Scientist: The target is the HTH-type transcriptional regulator MgrA from a Marinimicrobia bacterium.

Target sequence: MEVGELLTDLTLTLSALRRRFVSHTGLTVSQSFVLSIVPGEGVDMSTLALRLGLDNSTVTRLVETLEKKDYLERRREEQDRRVVSVYLTERGEDIVALLELSEDKLGEIVLESIPEEKREQLKETLEELLWNLSREQMIGGK

Starting nanobody, numbered sequentially: QVQLVETGGGLVQPGGSLRLSCTASGFILSDAHLTWYRQAPGKQRELVAVIWGGDGLTNYTDSVRGRFTISRDNTKNMVYLQMNSLKPEDTAVYYCNVAGNPSWGQGTQVTVSS

All structures and binding outcomes here are computed predictions, not laboratory measurements.

What do A32Y in the binder's CDR1 and W52F in its CDR2 do in the first round?

Colleague: Predicted affinity rises sharply, and both mutations are kept. Trp52 lies against the target's Phe21, Leu98, Leu101 and Ser102; the smaller Phe52 trades Leu98 for Lys105. The binder's His33 now reaches Leu98, while its Thr58 backbone and Asn59 engage Lys105. Tyr32 grazes target His24, where alanine had no steady partner. A smaller ring may let the loops settle closer, but either mutation could be responsible.

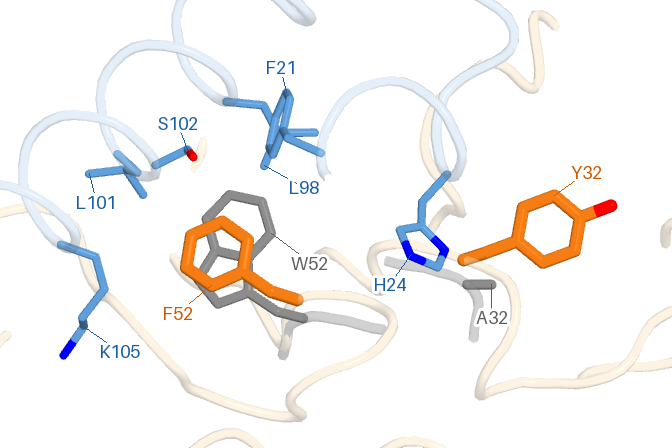
W52F and A32Y near target Phe21, His24, Leu98, Leu101 and Lys105, with old side chains gray, new ones orange and target residues blue. In every panel, a dashed line is a polar contact in that particular model; the discussion ignores those that don't recur across predictions.

Scientist: What about adding S30E in CDR1 and P102D in CDR3?

Colleague: The modelled interaction gets stronger, making this the running best. Glu30 only brushes target His24, as serine did, and Asp102 touches target Arg91 less than proline did. An acid near that arginine may be electrostatically favorable, but the contacts don't explain the gain.

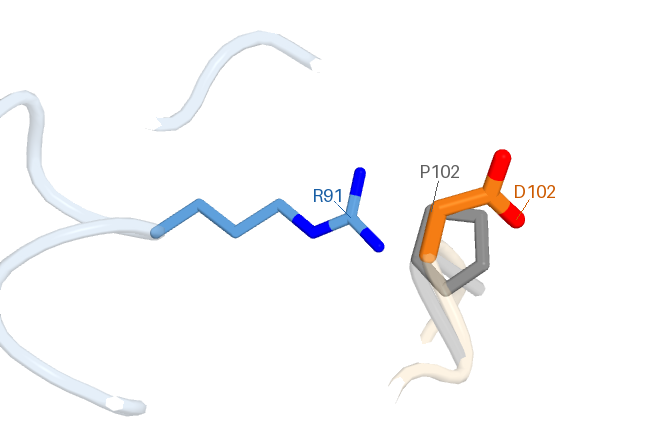
P102D beside target Arg91.

Scientist: How do V50L in CDR2 and G100F in CDR3 fare?

Colleague: They underperform badly in silico, and the binder can't be placed reliably. In the running best, Val50 rests on target Leu98 and Leu101, and the Gly100 backbone hydrogen-bonds to target Arg91. Both mutations add bulk, perhaps where there is little room.

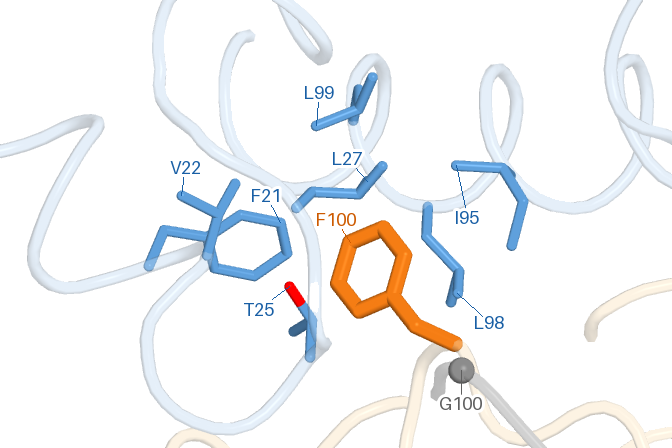
G100F with target residues including Phe21, Thr25, Ile95 and Leu98.

Scientist: And Y32D in CDR1 with D102N in CDR3?

Colleague: Predicted affinity falls steeply, with no trustworthy binding geometry. Tyr32 and Asp102 had only glancing contacts, with target His24 and Arg91 respectively, which hardly explains such a loss. Removing the ring or relocating a negative charge might matter.

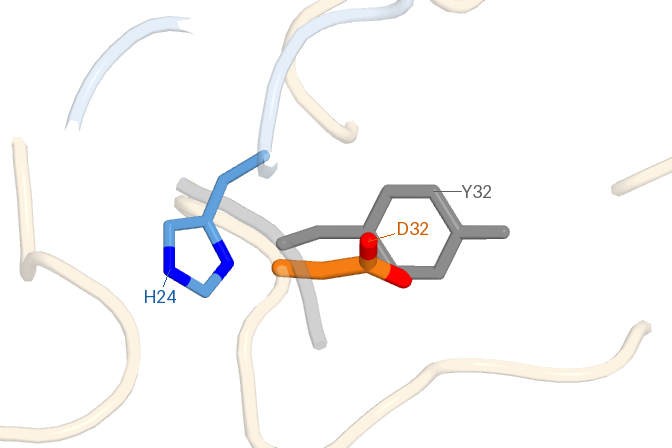
Y32D near target His24, with the variant laid onto the earlier design's pose.

Scientist: The next round has I28T and L34M, both in CDR1. What happens?

Colleague: The pair is inferior by the score. Neither position holds the target steadily, before or after. Elsewhere, binder Asp102 gains a salt bridge to target Arg91, but binder Thr35, Arg45 and Ala99 stop packing against target Leu98, Glu90 and Thr25, respectively. That suggests an indirect effect through the nanobody's own packing.

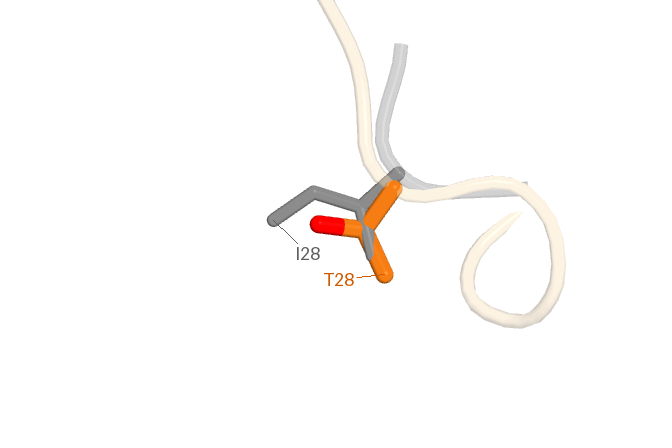
I28T, with no target residue close enough to draw.

Scientist: What comes of V50P and G54S in CDR2?

Colleague: They are predicted to destabilize the complex greatly. Pro50 keeps valine's contacts with target Leu98 and Leu101. Whereas Gly54 skimmed target His24, Ser54 leans on it and on Arg20, adding a backbone hydrogen bond to the latter. However, binder Tyr37 loses its hydrogen bond and packing with target Asp94, and binder Thr35 loses Leu98. Proline lacks a backbone NH and may distort the strand, outweighing the new contacts.

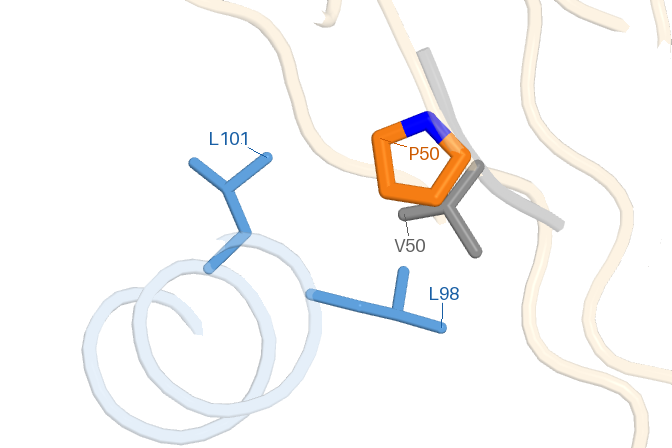
V50P beside target Leu98 and Leu101.

Scientist: How about D31A in CDR1 and G53R in CDR2?

Colleague: The modelled interaction gets much weaker, and no dependable pose emerges. Asp31 made a backbone hydrogen bond to target His24, which Gly53 lightly touched. Alanine could in principle keep that bond, so the trouble may be lost negative charge, or a long, positive side chain near target Arg20.

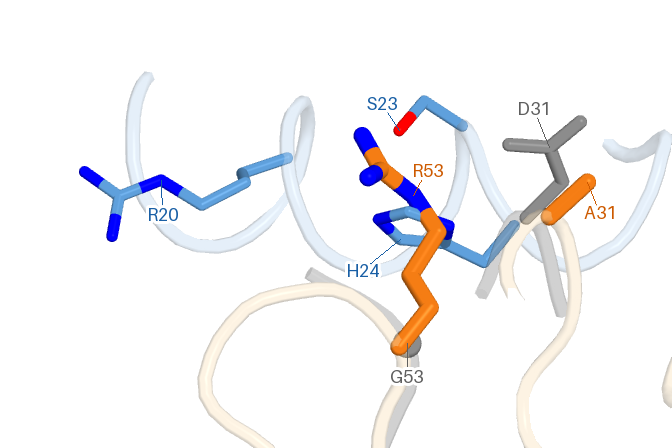
G53R and D31A near target Arg20, Ser23 and His24, with the variant laid onto the earlier design's pose.

Scientist: I28T appears again, now with D55G in CDR2. What is the result?

Colleague: Predicted affinity is about level, so the running best stays. Neither position has a lasting target contact in either form. Binder Tyr32 settles against target His24 as binder Asp31 and His33 let go of it, and His33 also leaves target Leu98. Since I28T seems tolerated here, L34M is the likelier cause of the earlier loss, though neither is tested alone.

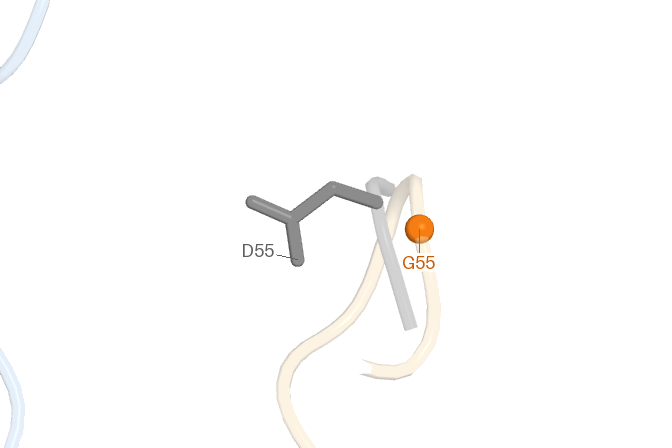
D55G, with no target residue near enough to show.

Scientist: What do N59Y in CDR2 and D102L in CDR3 do?

Colleague: That variant is far inferior by the score, and its placement is uncertain. Asn59 hydrogen-bonded to the backbone of target Leu101 and lay against Leu101 and Lys105. Tyrosine is probably too long to reproduce the amide's bond, while Leu102 removes a negative charge at the fringe of target Arg91.

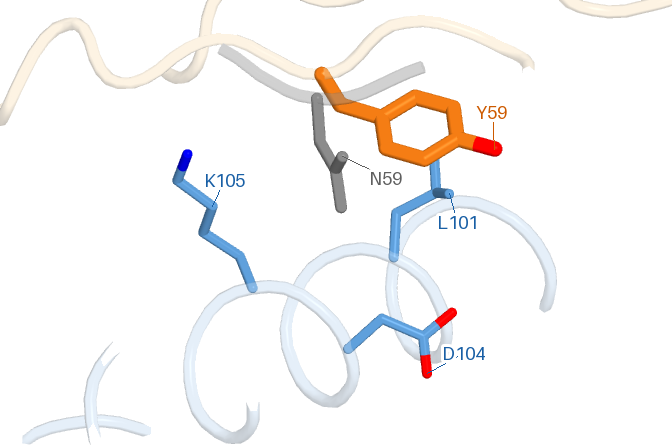
N59Y with target Leu101, Asp104 and Lys105.

Scientist: And H33W in CDR1 together with G56D in CDR2?

Colleague: Predicted affinity falls a long way, leaving no convincing pose. His33 hydrogen-bonded to the backbone of target Phe21 and nestled among Phe21, His24 and Leu98, a space tryptophan may overfill. Gly56 had no steady partner, but its flexibility could matter to the loop.

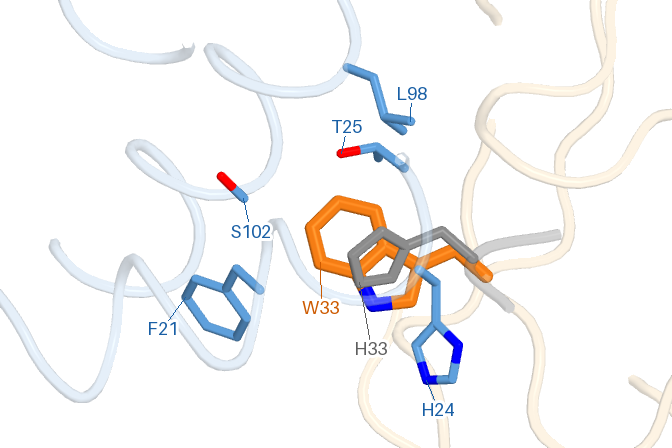
H33W among target Phe21, His24, Thr25, Leu98 and Ser102.

Scientist: Where do F52H in CDR2 and N101R in CDR3 lead?

Colleague: To a much weaker modelled interaction. His52 retains target Phe21 but loses phenylalanine's contacts with Leu101, Ser102 and Lys105, so a polar ring seems a poor match for this largely hydrophobic patch. Binder Arg101 also loses asparagine's faint contact with target Arg91, possibly through charge repulsion.

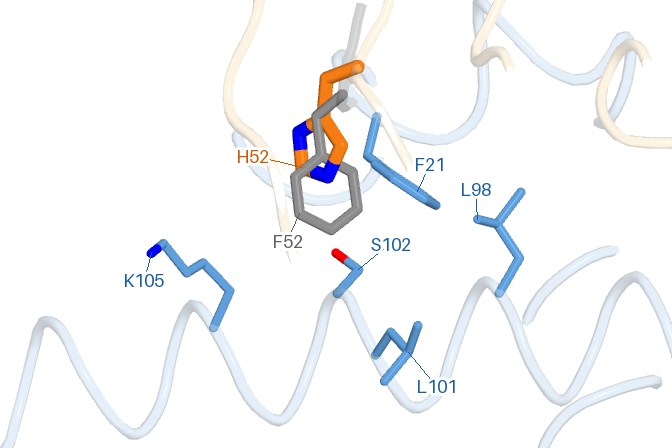
F52H with target Phe21, Leu98, Leu101, Ser102 and Lys105.

Scientist: What about G53V and L57I, both in CDR2?

Colleague: They perform about the same as the running best in silico and aren't carried forward. Val53 presses on target His24, which glycine only grazed, and Ile57 meets target Lys105 as leucine did. Binder Gln44 gains a hydrogen bond to target Glu93, while binder His33 loses target Leu98. These changes may cancel out.

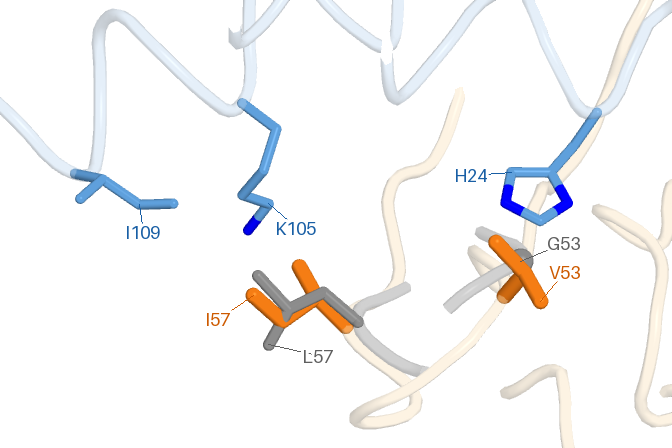
L57I and G53V with target His24, Lys105 and Ile109.

Scientist: How does the round with T35R in CDR1 and L57F in CDR2 go?

Colleague: The pair is predicted to destabilize the complex severely, with no reliable docked arrangement. Thr35 sat against target Leu98, and Leu57 against target Lys105. A long, charged arginine would plausibly fit badly beside Leu98, although Phe57 may contribute too.

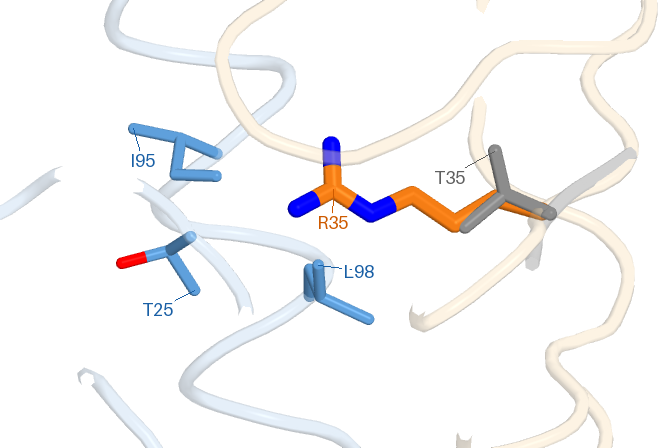
T35R near target Thr25, Ile95 and Leu98, with the variant laid onto the earlier design's pose.

Scientist: And G53P in CDR2 with G100V in CDR3?

Colleague: This variant underperforms heavily in silico, and its pose is unresolved. Gly53 skimmed target His24, and Gly100 made the backbone hydrogen bond to target Arg91. Position 53 accepted valine, so glycine isn't essential there, but proline may constrain the loop. Both pairs replacing Gly100 fare poorly, hinting that it needs to stay small or flexible.

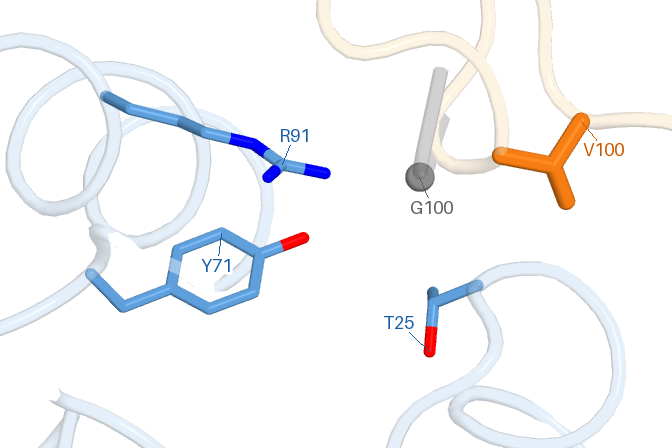
G100V near target Thr25, Tyr71 and Arg91, with the variant laid onto the earlier design's pose.

Scientist: What if L57F comes with N101Y in CDR3?

Colleague: Predicted affinity falls sharply. Phe57 keeps leucine's contact with target Lys105 and adds Ile109, while Tyr101, like asparagine, scarcely meets target Arg91. Binder Asp102 gains a salt bridge to Arg91, but binder Thr35 and Arg45 lose their packing against target Leu98 and Glu90. The larger rings may shift the binder, gaining at the edges at the center's expense.

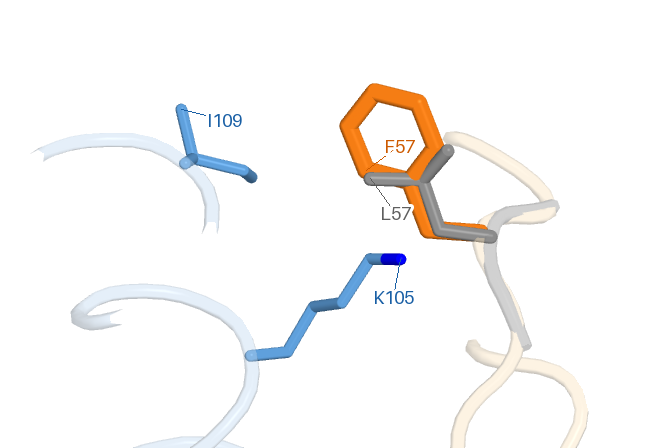
L57F beside target Lys105 and Ile109.

Scientist: Which design is best overall?

Colleague: The one from the second round, carrying S30E, A32Y, W52F and P102D. It far outperforms the start in silico, and its interface is confidently predicted.

Final sequence: QVQLVETGGGLVQPGGSLRLSCTASGFILEDYHLTWYRQAPGKQRELVAVIFGGDGLTNYTDSVRGRFTISRDNTKNMVYLQMNSLKPEDTAVYYCNVAGNDSWGQGTQVTVSS

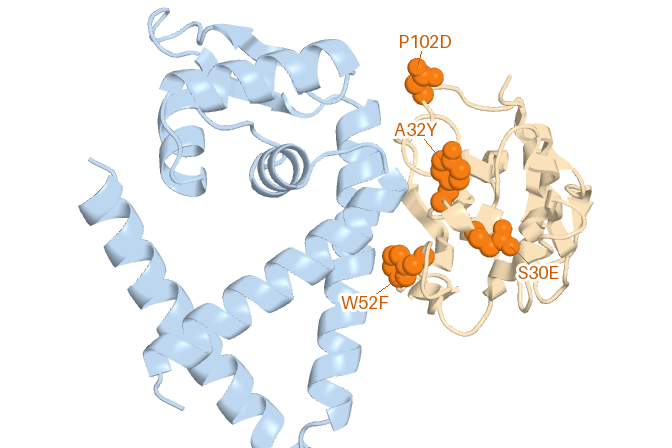
The final complex, with the target pale blue, the binder pale orange and side chains that differ from the start as orange spheres.

Scientist: So what does this target want from a binder?

Colleague: The predictions favor moderately sized side chains covering the target's helical patch of Phe21, Leu98 and Leu101. The binder supplies hydrophobic Leu47, Val50 and Phe52, a compact Thr35, and His33, which both packs and hydrogen-bonds. Leucine or isoleucine at binder position 57 suits target Lys105.

Around that patch, they favor keeping the binder's polar anchors: framework Arg45 for salt bridges to target Glu90 and Asp94, Tyr37 and Asn59 for hydrogen bonds to the target backbone, and the backbone bonds from Asp31, Thr58 and Gly100.

Because the mutations come in pairs, individual blame is tentative. Still, the predictions argue against extra bulk at binder positions 33, 35, 50, 59 and 100, a polar ring at 52, an aromatic at 57, and proline at 50 or 53. They favor preserving the central packing over adding contacts at the rim.